# Designing a Minibinder for a Paenibacillus Response Regulatory Domain

The target is a response regulatory domain-containing protein from Paenibacillus.

Target sequence: MKAILIDDELLALSYLEFQLLKMDHSILEIISKLTNPYDAIELVKHTKVDIAFIDIELPEINGIELAERLLEYNPDLKVVFITANQEYAVESFDLNAIDYIVKPIRFERLSKTMHRISEVIPSM

Starting binder sequence: MSIEEEIEYTKKKLEELSQLLEDFLKHLAKAFKSEEFKDPEKRKEILERGKEMGSYDPEHQKKYIELLEELEEEEEQ

Predicted structure:
Amino acid sequence: MKAILIDDELLALSYLEFQLLKMDHSILEIISKLTNPYDAIELVKHTKVDIAFIDIELPEINGIELAERLLEYNPDLKVVFITANQEYAVESFDLNAIDYIVKPIRFERLSKTMHRISEVIPSM
Amino acid sequence: MSIEEEIEYTKKKLEELSQLLEDFLKHLAKAFKSEEFKDPEKRKEILERGKEMGSYDPEHQKKYIELLEELEEEEEQ
């Protein structure tokens, strides 16, 4: 299962990847870590991506808008939002996101997200 | 899963972890110089992430300690 991580802060991307790597025999293959939302749009145009982990607070466009644009190219894309701000939860629900995680990212919380992913995506 | 498959999985994961920890140290050094590091709550979060990541491998733990020592020297100036 191919995943992308999108956050404009490099430390946040590395920490998220670290938390995902700690999971034993995860179904995720992280194919890209992106700080620029327009690079994410270009990637999805040309590459099959199964799930995106998106920080809502991005420069130029927010993560909700980014998710909407990615879904235009891949309607089957699954989305997980990760953000410092809880006020976007309604918008994430409207997009049918798998999960909405409030920073700081905790391993136990992310493990619940991964369980939801395994229930929704029957790729295995 | 066969033992051979488990060995290959484990080797690949160790390589990914090593690269991730090197990248993390580089990004942590940048975070120490950022405006967010001046905020006490963000500073605590960044340092806790660094400690957690550094504890996974003795070589990277040593590099993390060296980075903290550099930070301490800069703050004393």

All structures and binding effects here come from computed models of the complex, not from measurements.

## Candidate 1: R49V

With the starting design as the point of comparison, the predicted binding outcome for R49V is a large gain. Binder position 49, in helix 2, rests against target Tyr15 whether it holds arginine or valine. A compact, nonpolar side chain may suit this aromatic surface better than a long, charged one. Elsewhere, binder Lys42 gains a salt bridge to target Glu9, while binder Lys13 stops leaning on target Leu21. This candidate becomes the template, meaning the best design so far, on which further replacements are made.

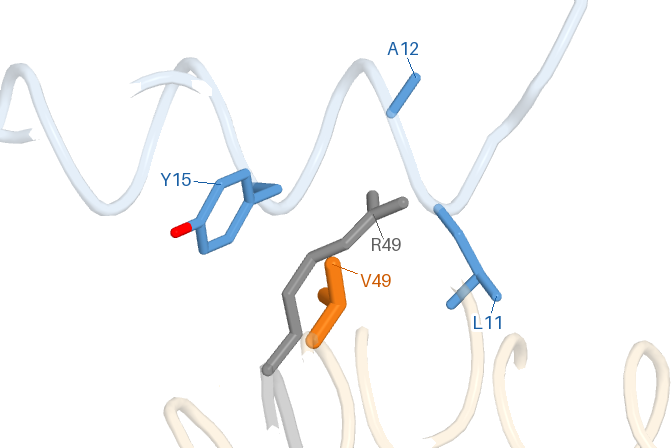
R49V near target Leu11, Ala12 and Tyr15, with the old side chain in gray, the new one in orange and target residues in blue. Only one of the repeated predictions is pictured each time, with dashes for its possible hydrogen bonds; the description keeps to bonds found in a majority of the models.

## Candidate 2: L20Y

L20Y is predicted to render the binder far less potent at binding the target. In the template, Leu20 of binder helix 1 nestles among target Glu17, Phe18 and Leu21. With tyrosine there, the model finds no reliable binding arrangement, so we have no new contacts to interpret. The rigid, bulky ring plausibly overfills a space that suits leucine. The template keeps Leu20.

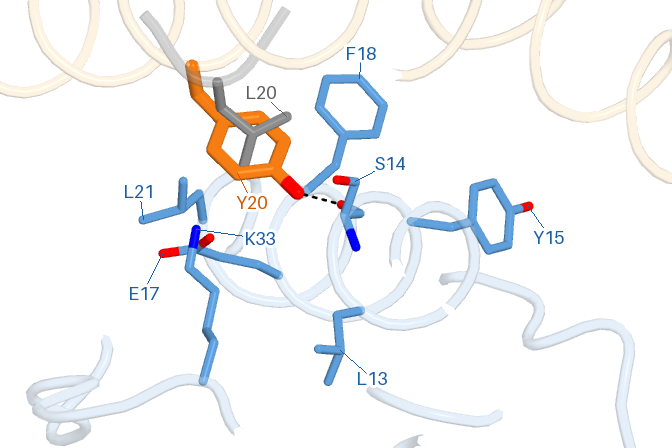
L20Y with nearby target residues, including Ser14, Glu17, Phe18 and Leu21.

## Candidate 3: L20P

Against the template, L20P likely loses on predicted binding, and by a wide margin. Leucine's contacts with target Glu17, Phe18 and Leu21 give way to a complex too uncertain to read. Proline has a shorter reach and lacks the backbone NH needed for helical hydrogen bonding, so it may distort helix 1 as well as remove packing. The template stands.

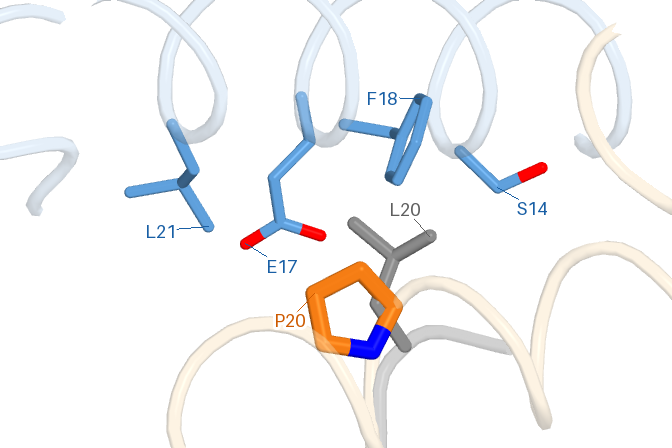
L20P beside target Ser14, Glu17, Phe18 and Leu21.

## Candidate 4: Y56S

What Y56S does to predicted binding is weaken it greatly. Tyr56, in binder helix 2, lies against target Phe18 and Lys22, and the serine variant cannot be placed on the target with confidence. An aromatic ring can cover both a phenyl group and the hydrocarbon stem of a lysine. Serine retains a hydroxyl but little of that surface, which probably explains the loss. Tyr56 stays.

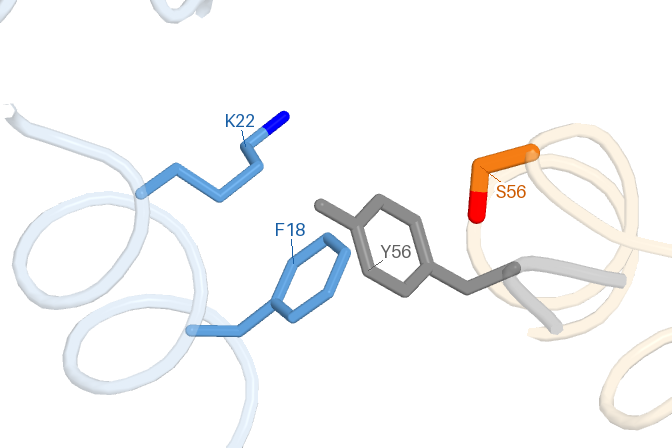
Y56S near target Phe18 and Lys22, with the variant laid onto the earlier design's pose.

## Candidate 5: Y9E+L17K

Let's talk about Y9E+L17K. It is predicted to hurt binding to the target. Both positions are in binder helix 1. Tyr9 lies against target His25 and hydrogen bonds to its backbone, whereas glutamate finds no lasting partner. Binder Leu17 touches target Phe18, whereas lysine only grazes target Leu21.

Binder Lys13 also loses its hydrogen bonds to the backbone of target Leu21 and Met23, and the salt bridge from binder Lys42 to target Glu9 disappears. Binder His27 gains a hydrogen bond to the backbone of target Leu10. Trading packing side chains for charged ones seems costly here, but we cannot divide the cost between them. Neither replacement is kept.

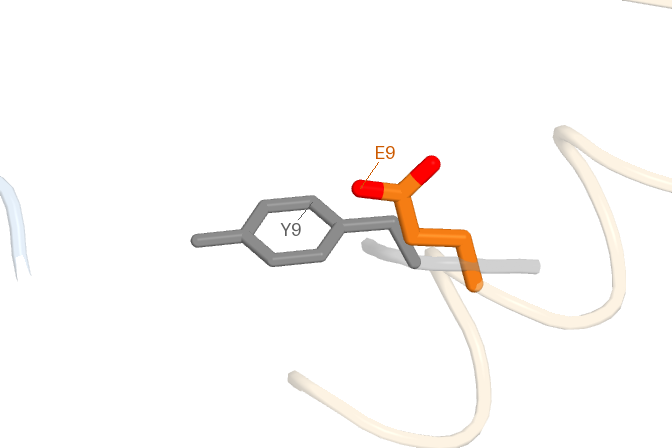
Y9E, with the old binder laid onto the new pose and no target residue close enough to be drawn.

## Candidate 6: M1Q

Modeling suggests that, upon M1Q, the binder loses much of its affinity for the target. Met1, in the binder's N-terminal loop, rests on target His25, and glutamine only brushes it. The two side chains are similar in length, so methionine's nonpolar character may be what favors contact with the ring. Binder Glu52 also loses its packing against target Tyr15. These modest changes do not fully explain so large a drop. The template retains Met1.

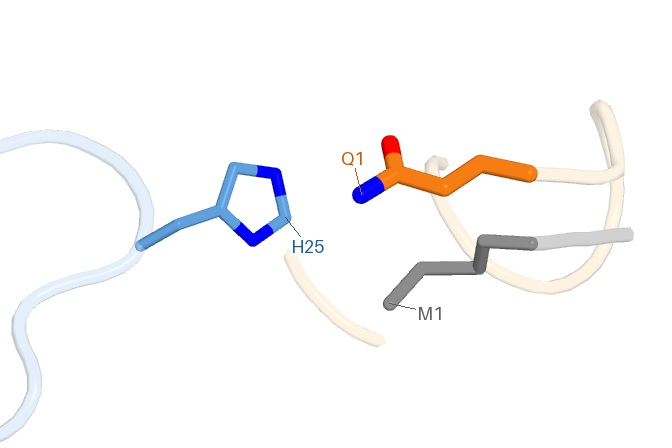
M1Q beside target His25.

## Candidate 7: M1S+I46Y

Measured against the template, the predicted binding outcome for M1S+I46Y is a large loss. Serine at binder position 1 gives up methionine's contact with target His25. In helix 2, Tyr46 preserves isoleucine's contact with target Leu11 and adds a hydrogen bond to target Glu9, while binder Met53 loses touch with target Ser14.

Notice that a candidate can gain a hydrogen bond and still fare worse. Given M1Q, removing Met1 could account for the result, so the effect of Tyr46 alone remains unknown. Both replacements are dropped.

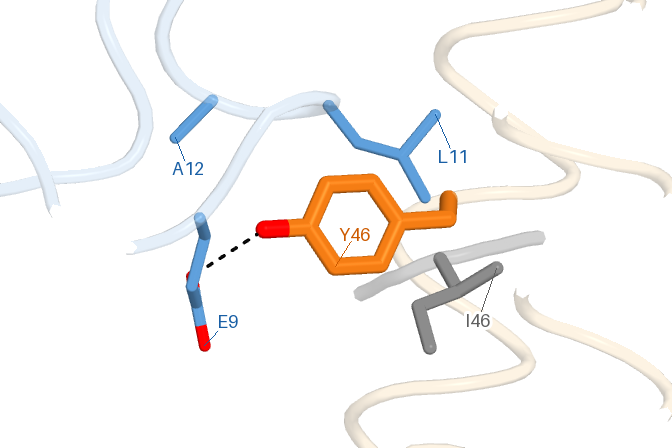
I46Y near target Glu9, Leu11 and Ala12.

## Candidate 8: L28F

L28F is predicted to render the binder neither appreciably more nor less potent at binding the target. At this helix 1 position, leucine and phenylalanine both touch target Leu11. The site appears to have room for a larger hydrophobic side chain, but the ring reaches no additional partner. The template keeps Leu28.

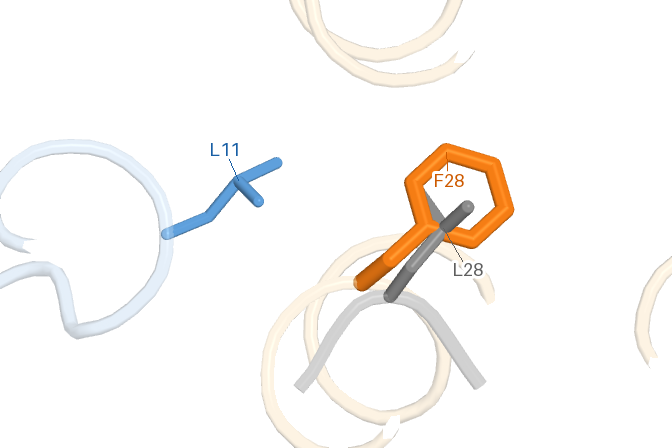
L28F beside target Leu11.

## Candidate 9: E16D+H27L

Against the template, E16D+H27L likely wins on predicted binding. Both replacements are in binder helix 1. Glu16 only skims target Leu21, while the shorter aspartate settles against it. His27 touches target Leu10 and Leu11 and hydrogen bonds to Ser14, while leucine keeps only the Leu10 contact. Binder Lys13 also shifts a hydrogen bond from the backbone of target Leu21 to that of Lys22.

Leucine may be a better chemical match for target Leu10, or the helix may seat more comfortably with Asp16. Neither replacement is tried alone, so the credit belongs to the pair. The template now carries R49V+E16D+H27L.

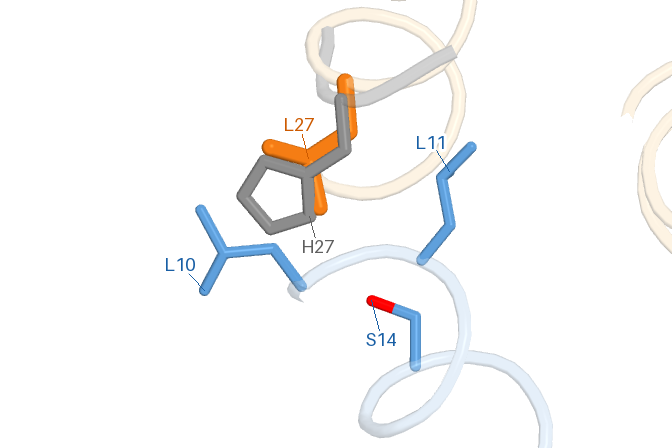
H27L near target Leu10, Leu11 and Ser14.

## Candidate 10: D16I+L20P

What D16I+L20P does to predicted binding is weaken it sharply. Binder Ile16 keeps aspartate's contact with target Leu21 and also reaches His25. However, where binder Leu20 in this template touches target Ser14, Glu17 and Phe18, proline touches only Glu17.

Farther away, target His25 loses its packing with binder Met1 and its hydrogen bonds with binder Glu6 and Tyr9. This is consistent with proline displacing the front of helix 1. Since L20P is damaging alone, we learn little about Ile16. The template is unchanged.

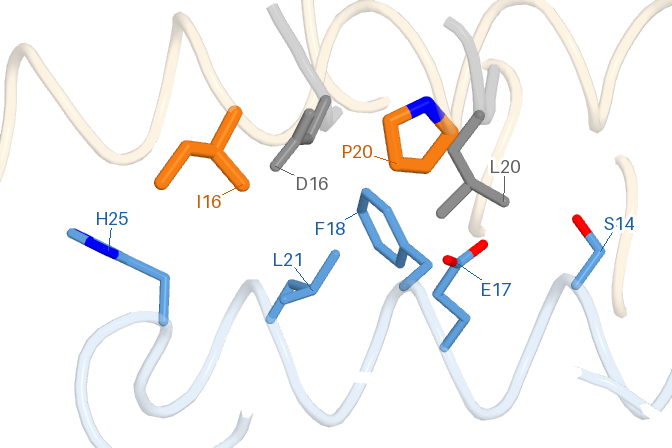
D16I+L20P with target Ser14, Glu17, Phe18, Leu21 and His25.

## Candidate 11: L20P+L27N

Now consider L20P+L27N. It is predicted to hurt binding badly. Binder Pro20 touches target Glu17 and Leu21 but gives up leucine's contacts with Ser14 and Phe18. Binder Asn27 retains the contact with target Leu10, adds Leu11 and hydrogen bonds to Ser14, much as the original histidine does.

Binder Leu28 moves against target Leu11, and binder Asp23 gains a salt bridge to target Lys33 while approaching the like charge of target Glu17. Binder Glu6 loses its hydrogen bond to target His25, and binder Glu52 slips off target Phe18. Proline is again the likeliest cause of the loss, although asparagine's share is unknown. Neither is carried forward.

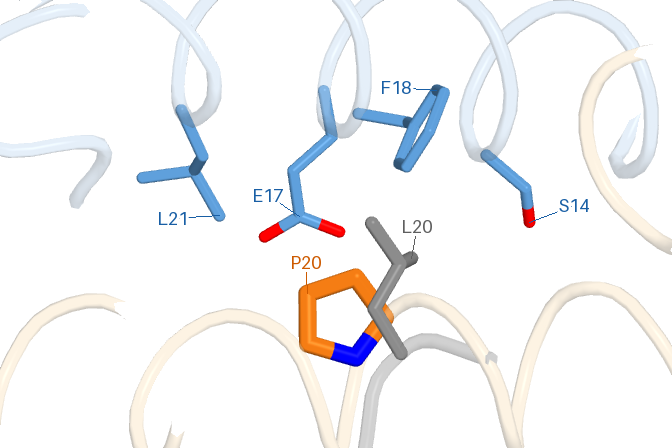
L20P among target Ser14, Glu17, Phe18 and Leu21.

## Candidate 12: Y56S

Modeling suggests that, upon Y56S in the current template, the binder loses a great deal of affinity. This time the contacts can be read. Serine still touches target Phe18 but no longer reaches Lys22, and binder Lys13 loses its hydrogen bond to the backbone of that same lysine. The result supports the inference that tyrosine's broad ring helps by spanning both target residues. Tyr56 remains.

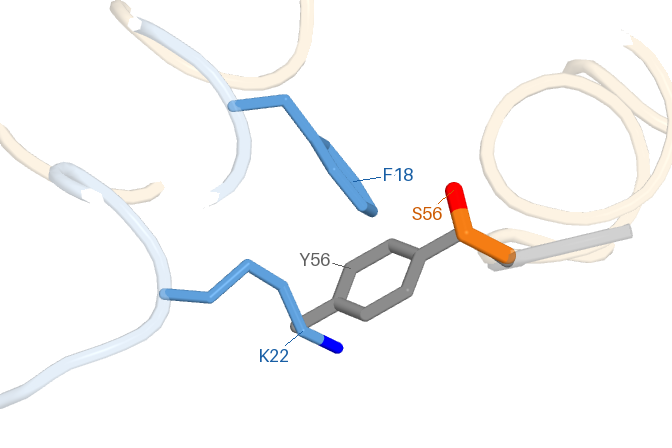
Y56S beside target Phe18 and Lys22.

## Candidate 13: M1A+L28A

With the template as the point of comparison, the predicted binding outcome for M1A+L28A is a large loss. Binder Met1 rests on target His25 and binder Leu28 lightly brushes target Leu11, but neither alanine maintains a contact. Because position 28 is peripheral in this template and M1Q is costly alone, losing methionine is the more probable cause. Ala28 may contribute too, and both replacements are discarded.

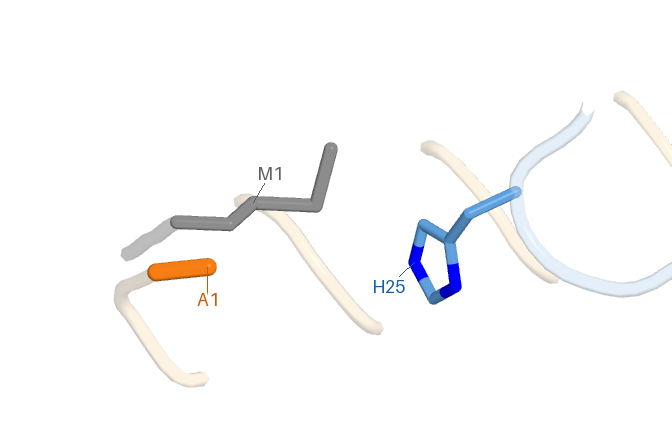
M1A near target His25.

## Candidate 14: L20P

L20P, made alone in the current template, is predicted to render the binder far less potent. Binder Leu20 sits against target Ser14, Glu17 and Phe18, whereas the proline variant yields no trustworthy complex. Having Asp16 and Leu27 in the same helix evidently does not offset the lost packing and probable backbone distortion. Leu20 is retained.

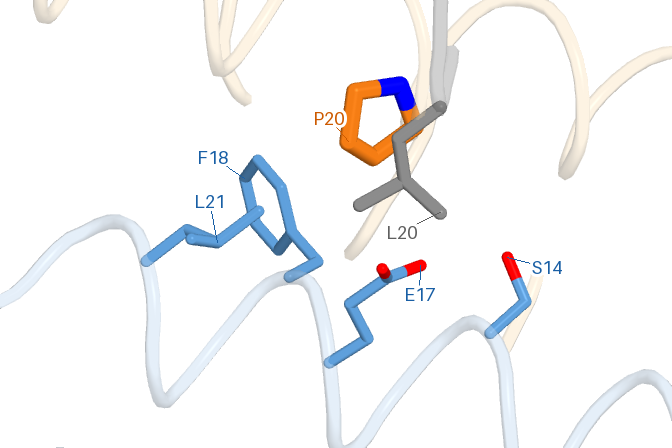
L20P with target Ser14, Glu17, Phe18 and Leu21.

## Candidate 15: K13Y+E52V

Against the template, K13Y+E52V likely loses heavily on predicted binding. Binder Lys13, in helix 1, lies along target Lys22 and hydrogen bonds to the backbone of Lys22 and Met23. Binder Glu52, in helix 2, hydrogen bonds to target Tyr15 and Gln19, touches Tyr15 and Phe18, and forms a salt bridge with Lys22.

The variant's position on the target is unresolved. Valine cannot supply glutamate's polar interactions, and tyrosine is unlikely to reproduce those of lysine's flexible, charged tip. Either replacement could be responsible, and the template takes neither.

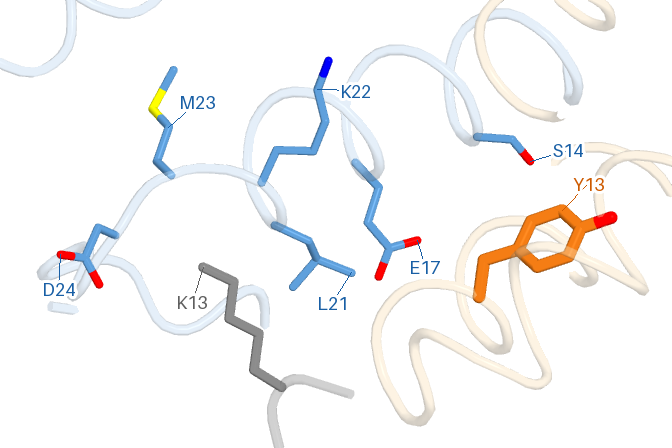
K13Y near target Leu21, Lys22, Met23 and Asp24, with the variant laid onto the earlier design's pose.

## Candidate 16: A31V+E52K

What A31V+E52K does to predicted binding is weaken it severely. Ala31, in binder helix 1, just grazes target Leu11, while binder Glu52 links target Tyr15, Gln19 and Lys22. The variant has no dependable bound arrangement. Reversing the charge at position 52 would turn attraction to target Lys22 into repulsion, which is a plausible cause, though crowding by Val31 cannot be excluded. The template stands.

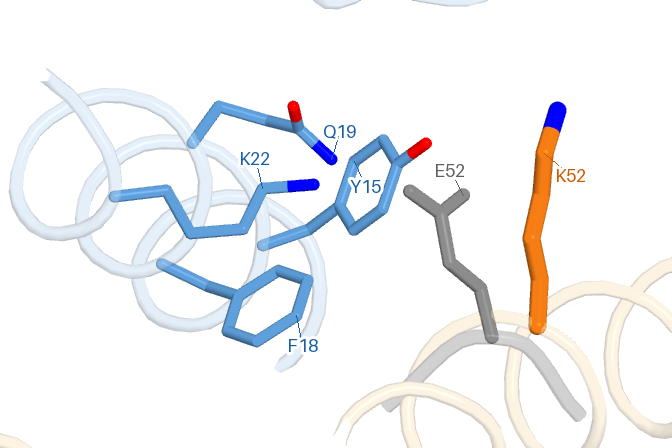
E52K near target Tyr15, Phe18, Gln19 and Lys22, with the variant laid onto the earlier design's pose.

## Candidate 17: L20M

Let's turn to L20M. It is predicted to hurt binding. Binder Met20 keeps leucine's contacts with target Glu17 and Phe18, but exchanges Ser14 for Leu21. The penalty is smaller than for tyrosine or proline, as we might expect from a hydrophobic, helix-friendly residue of similar size. The contacts alone do not explain the loss, but leucine's branched shape may fit better than a flexible, unbranched chain. Leu20 stays.

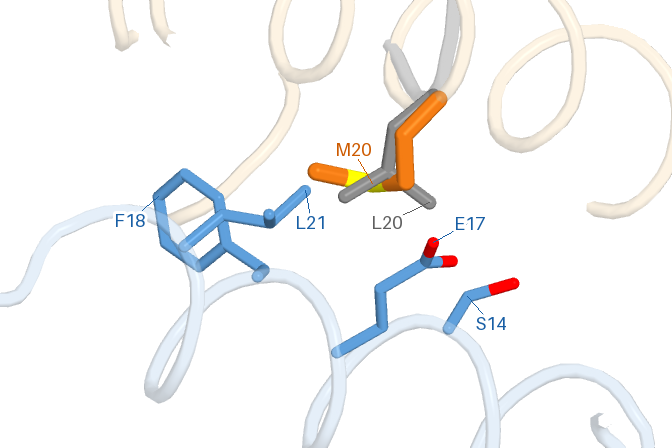
L20M among target Ser14, Glu17, Phe18 and Leu21.

## Candidate 18: L28E+M53Y

Modeling suggests that, upon L28E+M53Y, the binder suffers a large loss of affinity. Binder Leu28 is at the edge of target Leu11, while Met53, in binder helix 2, fits against target Ser14, Tyr15 and Phe18. The model cannot settle on a placement for the variant. Glutamate would bring charge near a nonpolar surface, and tyrosine may be too bulky where methionine can bend to fit. We cannot separate these possibilities, and neither replacement is kept.

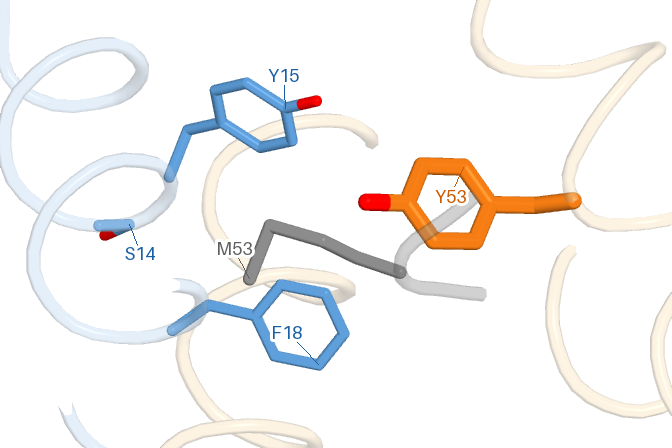
M53Y near target Ser14, Tyr15 and Phe18, with the variant laid onto the earlier design's pose.

## The final design

The best design overall is candidate 9, which carries R49V+E16D+H27L. Its interface is modeled with confidence, and it is predicted to bind far better than the starting design.

Final binder sequence: MSIEEEIEYTKKKLEDLSQLLEDFLKLLAKAFKSEEFKDPEKRKEILEVGKEMGSYDPEHQKKYIELLEELEEEEEQ

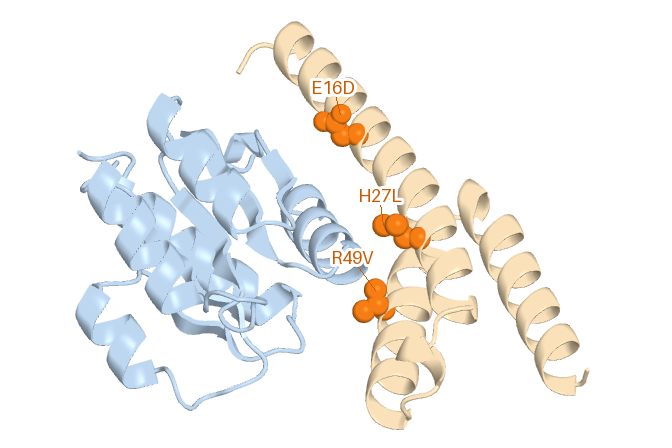
The whole final complex, with the target in pale blue, the binder in pale orange and the side chains that differ from the start as orange spheres.

## What this target wants from a binder

The predictions favor well-fitted hydrophobic side chains along the target helix that runs from Leu10 to Lys22. Target Phe18 is central, surrounded by binder Leu17, Leu20, Leu21, Met53 and Tyr56. The clearest evidence from single replacements is for leucine at binder position 20, a large ring at 56 spanning target Phe18 and Lys22, and compact valine over arginine at 49, against target Tyr15.

Binder Phe24 and Ile46 cover target Leu11, and position 28 accepts leucine or phenylalanine. Binder Leu27, against target Leu10, and Asp16, against target Leu21, are favored as a pair. At the other end of the site, target His25 is held by binder Met1, Glu6 and Tyr9, and methionine is preferred to the polar or small residues tried in its place.

The models also favor keeping polar residues that have specific partners. Binder Glu52 meets target Tyr15, Gln19 and Lys22, and binder Lys13 meets the backbone of target Lys22 and Met23, although both are replaced only in pairs. Binder Lys42 adds a salt bridge to target Glu9.

The predictions argue against proline, extra bulk or even methionine at binder position 20, and against shrinking Tyr56 or replacing Met1. With less certainty, they discourage putting charges at binder positions 9 and 17 or removing the negative charge that faces target Lys22.